# Side-chain changes in an antibody Fv modeled against an ATP synthase subunit

The target is an ATP synthase F1 complex delta/epsilon subunit N-terminal domain-containing protein from unclassified Candidatus Saccharibacteria: MRPTKTIGVKIYSPSKVYFDGQALTFSAVNDTGPFDILPRHKNFMSLLRPCNIRIRKPDNLEFVLPISRGVLHVKQDKVTVFLDI

The starting antibody Fv, numbered sequentially along each chain, is: VH: DVQLQESGPSLVKPSQTLSLTCSVTGDSVSIWEWSWIRKFPGNRLEYMGYVWDYDDILYNPSLKSRISITRDTSKNQYYLDLNSVTTEDTATYYCANLNKEYWGQGTLVTVSA VL: DIVLTQSPATLSVTPGNSVSLSCRASQSVSVLLHWYQQKSHESPRLLIKYADDRASGIPSRFRGRGRGTRFRLSINSVETEDFGMYFCQQSGSALRTFGGGTKLEIK

The two are predicted to dock like this:
């Protein structure tokens, strides 16, 4: 059985890890508006606005994390979000 | 300092529409999550829904198509409309922004003939 | 919907004793579980955010713990002012949900 393509997502602050797992999709909002990250997304760095981060997990359930701001980094099917202030 | 204040009728008849206003001072309703939450007489809390920017709007499925949450950024207000009310909609209604930890003081709405 | 089940429904305690309240989620919410206190005729008051972070101004006798589907709120040395309702609330899904509450009664 071939595994469904996924991206690794880690969302954390200096004191806490809010999410660390695999995702089918990652969605957030920056100053240009809503956007999605899927597997094989190009390298990307962005400041996030107040939004609900939405993660569709491999079991097709959704994880949602409301944030005030963060710094997003996407590289080689890994999405990292730093939440601090 | 931020203040949220609910306003509207305290008594609504069955089958009518319950309409409430939340007036916000000290922050803007054009950004963030702005929500309505109600508490029933049995101390049960129900998240009714929110409005956020970029058409990120959520309504509790238990309210089906009876609920509408809208905002007017020029007045810095947001609104709850709940259609076809019954006595089971009797509750204290709160406007809130849970992400910023803002709550209104609550307004009791009684649905009675 | 993520269902939050709180237990016990009612907890009677003599001031000075410690208690622990339970909240269980029907699916994982990671650490996105928050605790509120609500006294009669007041708006809910945030006690603990993100499982274990005390909100501003909350006494250290309130402590939260948990991750995933199992969470607890501990109140060390209960004071008479702690009487009231306690609710857990999750924000790990778009539809936020509350638990059914635990009533803390002073014995």
């Amino acid at each position: 059985m071939r595994p469904t393509k996924t991206i690794g997502v880690k969302i954390y602050s200096p004191s806490k890890v809010y999410f660390d797992g695999q995702a089918l999709t990652f969605s957030a909002v920056n100053d240009t508006g809503p956007f999605d990250i899927l597997p094989r997304h190009k390298n990307f760095m962005s400041l996030l606005r107040p939004c609900n981060i939405r993660i569709r997990k491999p079991d097709n359930l959704e994880f949602v994390l409301p944030i005030s701001r963060g710094v997003l980094h996407v590289k080689q099917d890994k999405v990292t979000v730093f939440l601090d202030i | 300092d931020v203040q949220l204040q609910e306003s509207g009728p305290s008594l609504v008849k069955p089958s009518q529409t319950l309409s409430l206003t939340c007036s916000v001072t000290g922050d803007s309703v054009s950004i963030w999550e702005w929500s309505w939450i109600r508490k029933f007489p049995g101390n049960r809390l129900e998240y009714m829904g929110y409005v956020w920017d970029y058409d990120d709007i959520l309504y509790n499925p238990s309210l089906k198509s009876r609920i509408s949450i809208t905002r007017d950024t020029s007045k810095n207000q947001y609104y709850l409309d709940l259609n076809s009310v019954t006595t089971e909609d009797t509750a204290t209604y709160y406007c809130a922004n849970l992400n910023k930890e803002y709550w209104g003081q609550g307004t009791l709405v009684t649905v009675s003939a | 919907d993520i269902v939050l089940t709180q237990s016990p429904a009612t907890l009677s305690v003599t001031p000075g004793n410690s208690v622990s309240l339970s909240c269980r989620a029907s699916q994982s919410v990671s650490v996105l579980l928050h605790w509120y206190q609500q006294k009669s005729h007041e708006s809910p008051r945030l006690l603990i955010k993100y499982a274990d972070d005390r909100a501003s101004g909350i006494p250290s006798r309130f402590r939260g713990r948990g991750r995933g589907t199992r969470f607890r709120l501990s109140i060390n040395s209960v004071e008479t002012e702690d009487f009231g309702m306690y609710f857990c609330q999750q924000s790990g899904s778009a539809l936020r949900t509350f638990g059914g509450g635990t009533k803390l009664e002073i014995k």

The site consists mostly of strands. The heavy chain covers the target's Arg49 to Arg54 region, Pro66, Ser68 and a patch around Pro34, while the light chain meets target Lys16 to Tyr18 and Phe63 to Leu65. All structures and binding effects are computed, and none has been tested experimentally. Each variant is compared with the parent sequence, the best design up to that point.

## CDR-H2 and the light-chain loops

Computed binding goes down with heavy-chain W52G and light-chain S30T/A94S. Heavy-chain Trp52 lies against target Pro50, Cys51, Asn52 and Pro66, and glycine keeps none of these contacts. Light-chain Thr30 loses target Phe63, while light-chain Ser94 adds hydrogen bonds to target Arg54 and Glu62. The missing ring is a plausible cause, although its effect is not isolated.

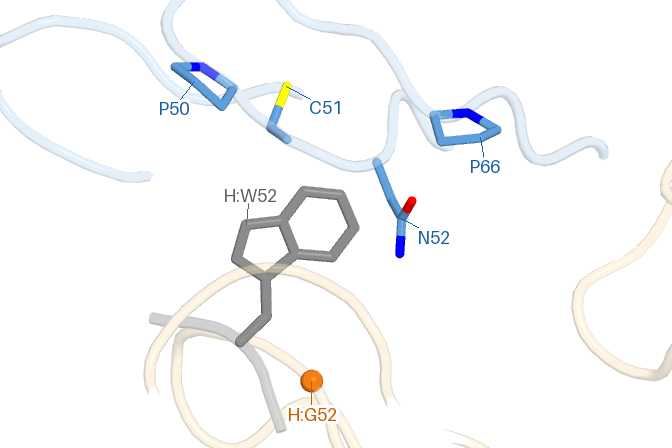
Heavy-chain W52G is shown with the old side chain in gray, the new residue in orange, and target Pro50, Cys51, Asn52 and Pro66 in blue. Each close-up shows one of several predicted models, with close polar atoms joined by dashes; some don't hold up in repeat predictions, and the text doesn't count them.

Light-chain V31F/Y50W/G92D is far inferior by the score. In the parent sequence, light-chain Val31 and Tyr50 rest against target Lys16 and Tyr18, and light-chain Gly92 forms a backbone hydrogen bond with target Val64. The variant cannot be placed reliably on the target, so no new contacts can explain the result.

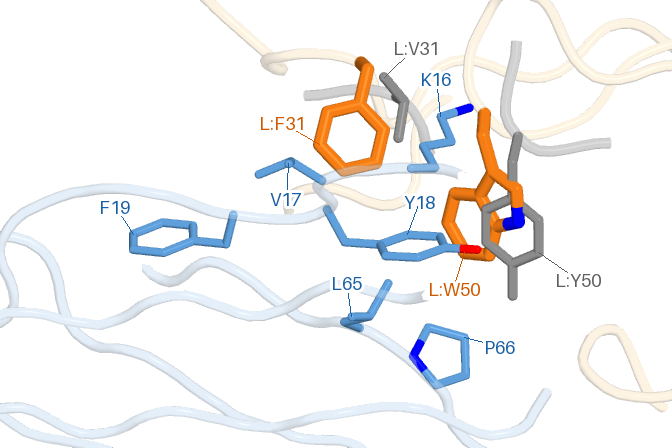
Light-chain V31F/Y50W is shown near target Lys16, Tyr18 and Leu65.

With heavy-chain W52D alone, computed binding goes down sharply, and the modeled complex is again unreliable. A small, charged aspartate is probably a poor substitute for a ring covering target Pro50 and Cys51.

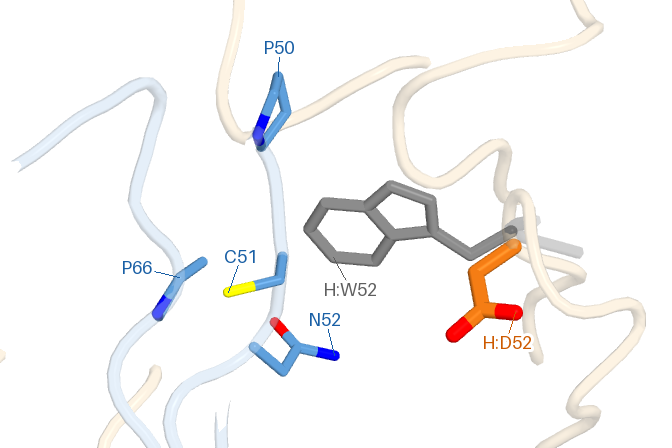
Heavy-chain W52D appears beside target Pro50, Cys51, Asn52 and Pro66.

## CDR-H3 and the surface around target Phe63

Heavy-chain N99L is superior by the score. Asparagine contacts only target Pro66, whereas leucine also reaches Ile67 and Ser68, suggesting that broader coverage of this largely nonpolar stretch helps. This variant becomes the parent sequence.

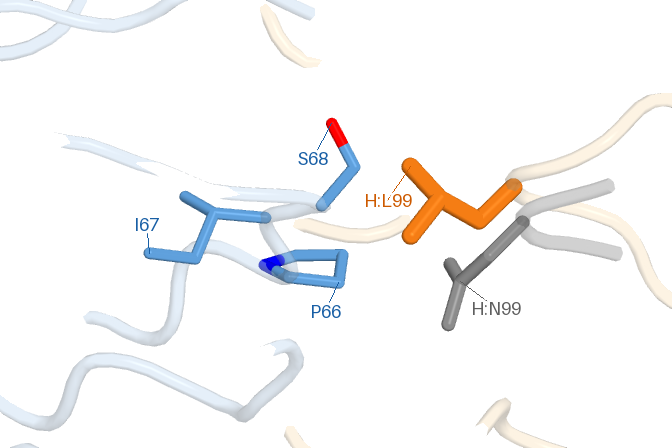
Heavy-chain N99L is drawn with target Pro66, Ile67 and Ser68.

Combining heavy-chain L58G/E101D with light-chain S30T sends computed binding down. Neither heavy-chain position has a lasting target contact before or after, and light-chain Thr30 preserves serine's contacts with target Tyr18 and Phe63. Heavy-chain Leu99, however, loses target Pro66 and Ile67, which may reflect an indirect shift in loop shape.

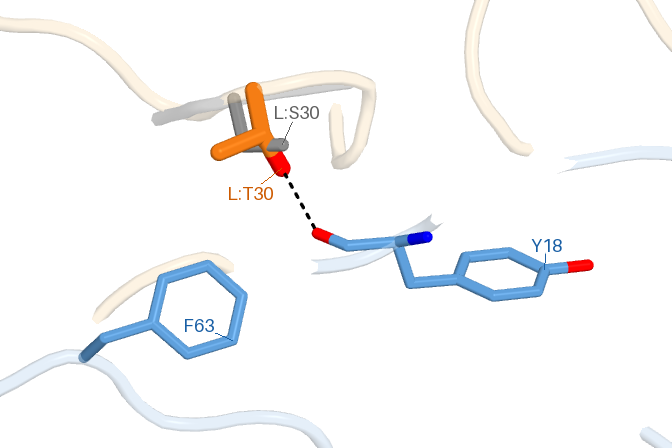
Light-chain S30T is shown beside target Tyr18 and Phe63.

On its own, light-chain G92D is far inferior by the score. The backbone bond to target Val64 survives, but light-chain Ser30 loses target Tyr18 and Phe63, and heavy-chain Asp53 loses its salt bridge to target Arg49. Contacts gained elsewhere do not appear to compensate. A carboxylate may be costly to bury near the target's Phe63 ring.

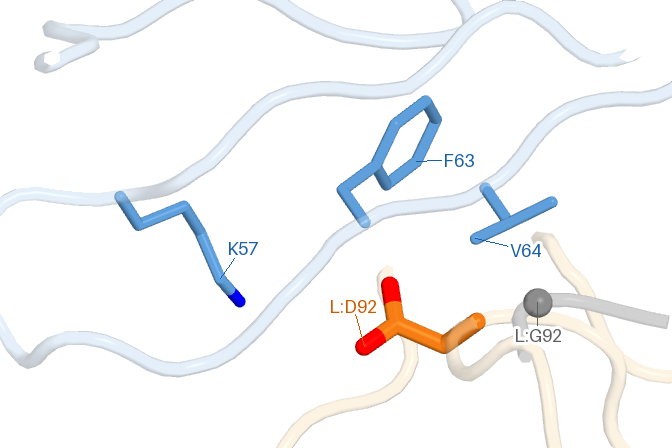
Light-chain G92D appears with target Lys57, Phe63 and Val64.

Light-chain S30G brings computed binding down. Serine hydrogen-bonds to the backbone of target Tyr18 and touches Phe63, while glycine holds neither. The change probably leaves this aromatic patch less well covered.

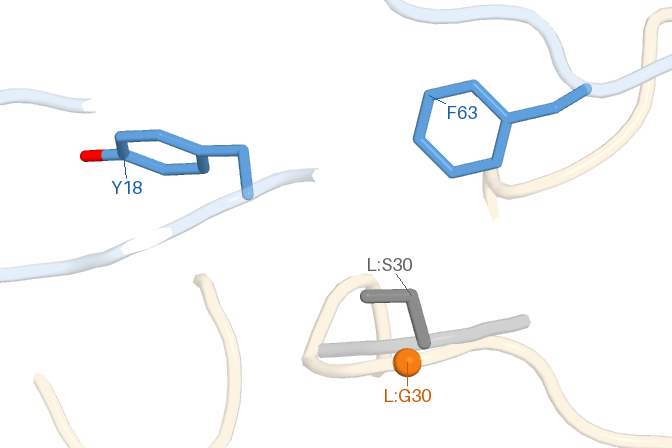
Light-chain S30G is drawn near target Tyr18 and Phe63.

With light-chain G92I, computed binding goes up. Isoleucine keeps the backbone bond to target Val64 and adds packing against Phe63. Heavy-chain Glu33 and light-chain Ser93 gain hydrogen bonds to target Asn52 and Glu62, respectively, and light-chain Tyr50 reaches target Leu65. Meanwhile, light-chain Ser30 gives up its hold on target Tyr18 and Phe63, and light-chain Val31 also leaves that tyrosine. The contrast with aspartate suggests that position 92 has room for a side chain and favors a nonpolar one. The change is carried forward.

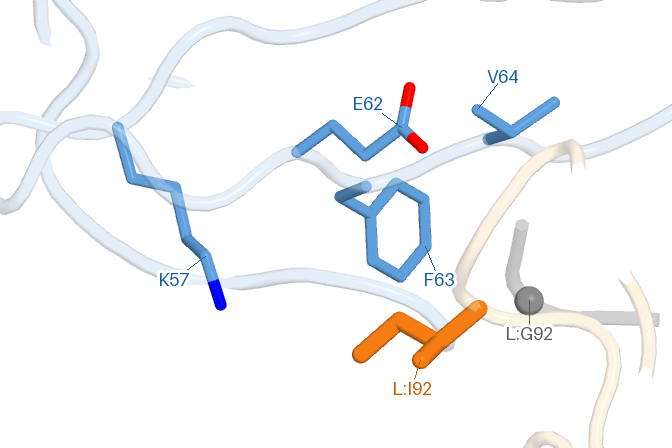
Light-chain G92I is shown with target Lys57, Glu62, Phe63 and Val64.

## CDR-H2 and light-chain position 30

Heavy-chain D53E is inferior by the score. Asp53 has no persistent target contact in this parent sequence, and the longer glutamate forms a salt bridge with target Arg49. Heavy-chain Ile31, however, loses its packing against target Pro50. A salt bridge competes with water and may not repay that loss.

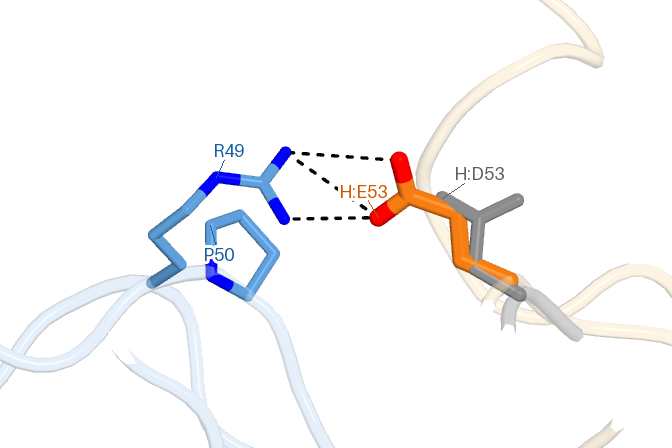
Heavy-chain D53E appears beside target Arg49 and Pro50.

Heavy-chain Y54D with light-chain S30Y/S91V drives computed binding far down. Heavy-chain Tyr54 covers target Val29, Gly33 and Pro34, all of which aspartate abandons. Light-chain Tyr30 gains target Phe19 and Phe63, and light-chain position 91 still only grazes target Val64. Hydrogen bonds to target Glu62 also disappear. These losses plausibly outweigh the new packing, but no single change can be blamed.

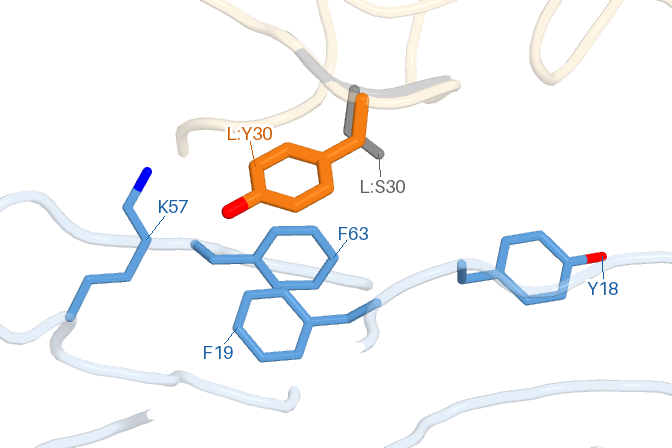
Light-chain S30Y is drawn with target Tyr18, Phe19 and Phe63.

Heavy-chain W52F/L99H with light-chain S30L is superior by the score. Heavy-chain Phe52 keeps a ring against target Pro50, Cys51 and Asn52, though it no longer reaches Pro66. Heavy-chain His99 retains leucine's contacts with target Pro66 and Ile67, and its polar ring suits the new hydrogen bonds to the Pro66 and Ser68 backbones and the Ser68 side chain. Light-chain Leu30 settles against target Phe19 and Phe63, where serine only brushed Tyr18. All three changes enter the parent sequence, with their separate contributions unresolved.

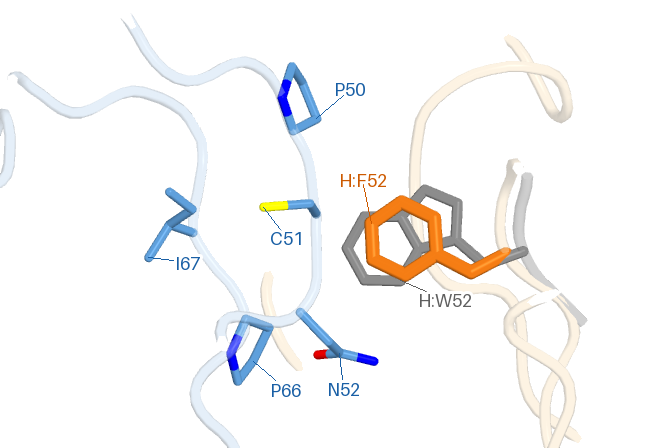
Heavy-chain W52F is shown near target Pro50, Cys51, Asn52 and Pro66.

## Target Asn52 and the strands facing the light chain

Heavy-chain E33S plus light-chain L32V/S93K is far inferior by the score. Heavy-chain Ser33 lacks glutamate's hydrogen bond to target Asn52, while light-chain Val32 still contacts target Phe63. Light-chain Lys93 loses serine's bond to target Glu62 and, despite its opposite charge, forms no salt bridge. Light-chain Ala94 also loses that glutamate, and heavy-chain His99 no longer packs against target Pro66. The broken hydrogen bonds may account for much of the decline.

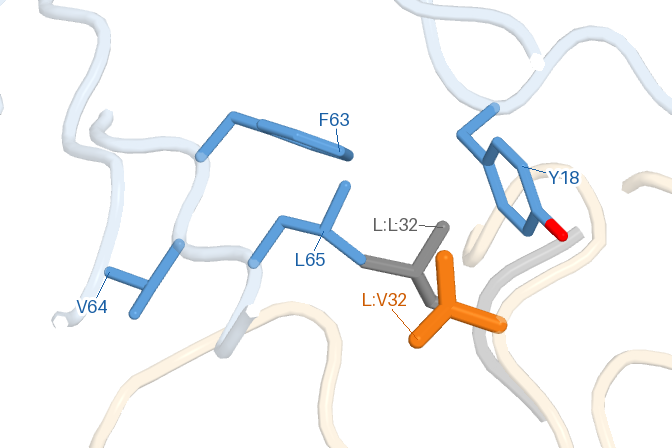
Light-chain L32V appears with target Tyr18, Phe63 and Leu65.

For light-chain L30T/I92G/A94S, computed binding goes down steeply. Light-chain Thr30 trades packing against target Phe19 for a bond to the Tyr18 backbone, and light-chain Gly92 keeps its bond to target Val64 but loses Phe63. Light-chain Ser94 bonds to target Arg54 and Glu62. The added polar contacts apparently cannot replace the nonpolar packing, although several neighboring contacts also shift.

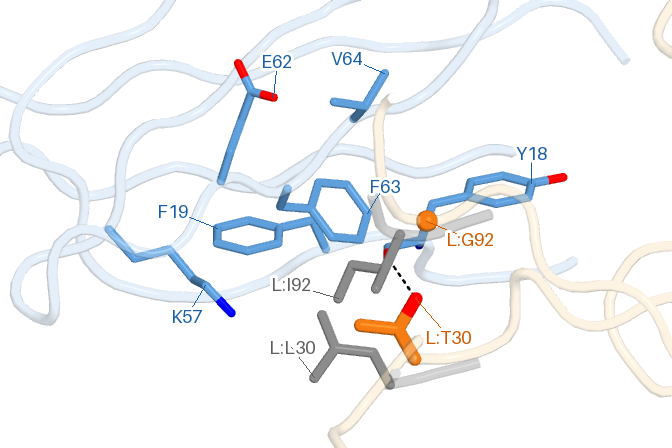
Light-chain L30T/I92G is drawn beside target Tyr18, Phe19, Phe63 and Val64.

The single change heavy-chain E33F is inferior by the score. Phenylalanine exchanges the hydrogen bond to target Asn52 for packing against Cys51, Asn52 and Pro66. Heavy-chain Phe52, Asp53 and Tyr54 lose target Asn52, Arg49 and Gly33, respectively, suggesting that the extra ring crowds CDR-H2.

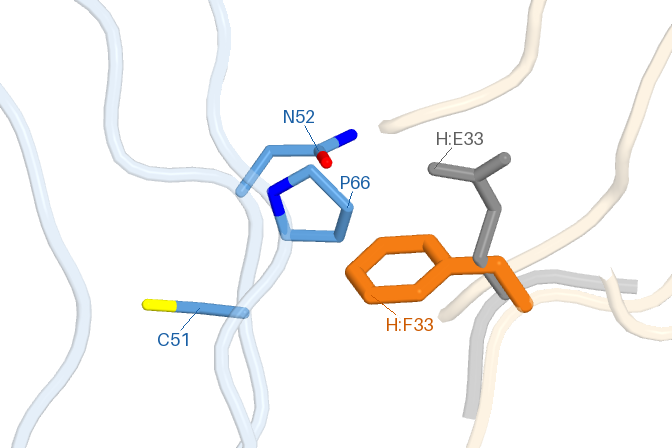
Heavy-chain E33F is shown with target Cys51, Asn52 and Pro66.

Heavy-chain I31V with light-chain L32V/Y50E takes computed binding far down. Heavy-chain position 31 remains peripheral, and light-chain position 32 shifts from target Phe63 to Leu65. Light-chain Glu50 still touches target Lys16 and Tyr18 and bonds to the latter, but loses tyrosine's backbone-mediated bond to Lys16 and its contact with Leu65. Heavy-chain His99 and light-chain Ser93 also lose contacts, so the cause may be spread across the interface.

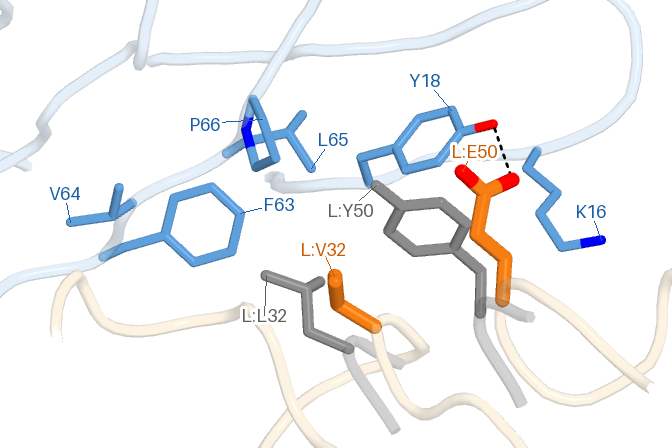
Light-chain L32V/Y50E appears near target Lys16, Tyr18, Phe63 and Leu65.

Heavy-chain Y54W with light-chain L32H/D52Q is inferior by the score. Heavy-chain Trp54 covers the same patch as tyrosine, and light-chain His32 keeps target Phe63 while adding Tyr18. Neutral light-chain Gln52, however, forfeits the salt bridge to target Lys16, and contacts with target Arg49, Phe19 and Glu62 are lost elsewhere. The missing charge pairs may contribute to the result.

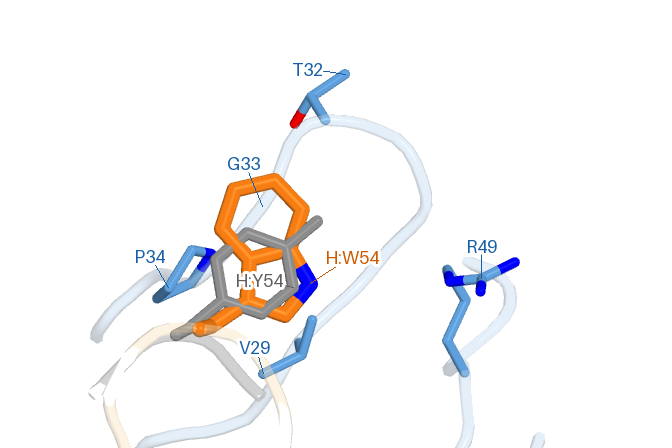
Heavy-chain Y54W is drawn with target Val29, Gly33 and Pro34.

## The whole interface

The best design carries heavy-chain W52F/N99H and light-chain S30L/G92I. It is far superior to the starting Fv by the score, and its interface is predicted with confidence.

Its sequence is: VH: DVQLQESGPSLVKPSQTLSLTCSVTGDSVSIWEWSWIRKFPGNRLEYMGYVFDYDDILYNPSLKSRISITRDTSKNQYYLDLNSVTTEDTATYYCANLHKEYWGQGTLVTVSA VL: DIVLTQSPATLSVTPGNSVSLSCRASQSVLVLLHWYQQKSHESPRLLIKYADDRASGIPSRFRGRGRGTRFRLSINSVETEDFGMYFCQQSISALRTFGGGTKLEIK

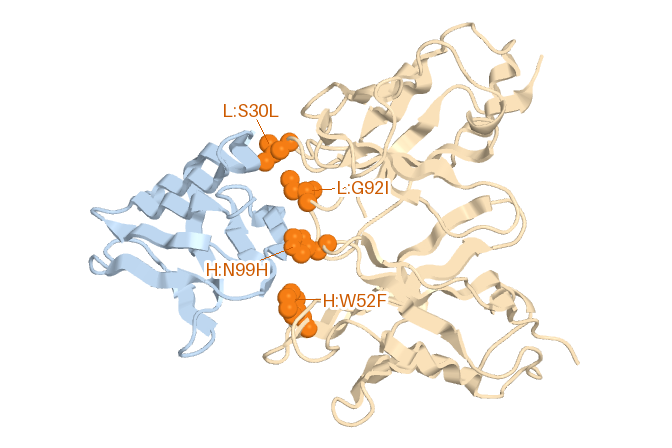
The final complex shows the target in pale blue, the Fv in pale orange, and side chains that differ from the start as orange spheres.

The predictions favor nonpolar coverage of target Phe63 and Phe19, supplied by light-chain Ile92 and Leu30, with the backbone bond to target Val64 intact. Heavy-chain position 99 does well with a side chain spanning target Pro66 and Ile67, and histidine adds hydrogen bonds there. Aromatic rings at heavy-chain positions 52 and 54 suit the surfaces around target Pro50 and Pro34. Only light-chain Ile92 and heavy-chain Leu99 show a gain as single changes.

Around this core, the predictions favor keeping heavy-chain Glu33 at target Asn52 and, on evidence from combined changes, light-chain Ser93 at target Glu62 and light-chain Tyr50 and Asp52 at target Lys16. They disfavor aspartate at heavy-chain 52 or light-chain 92, glycine at light-chain 30, and phenylalanine at heavy-chain 33. An added salt bridge or hydrogen bond tends not to raise computed binding when established packing is lost and not replaced.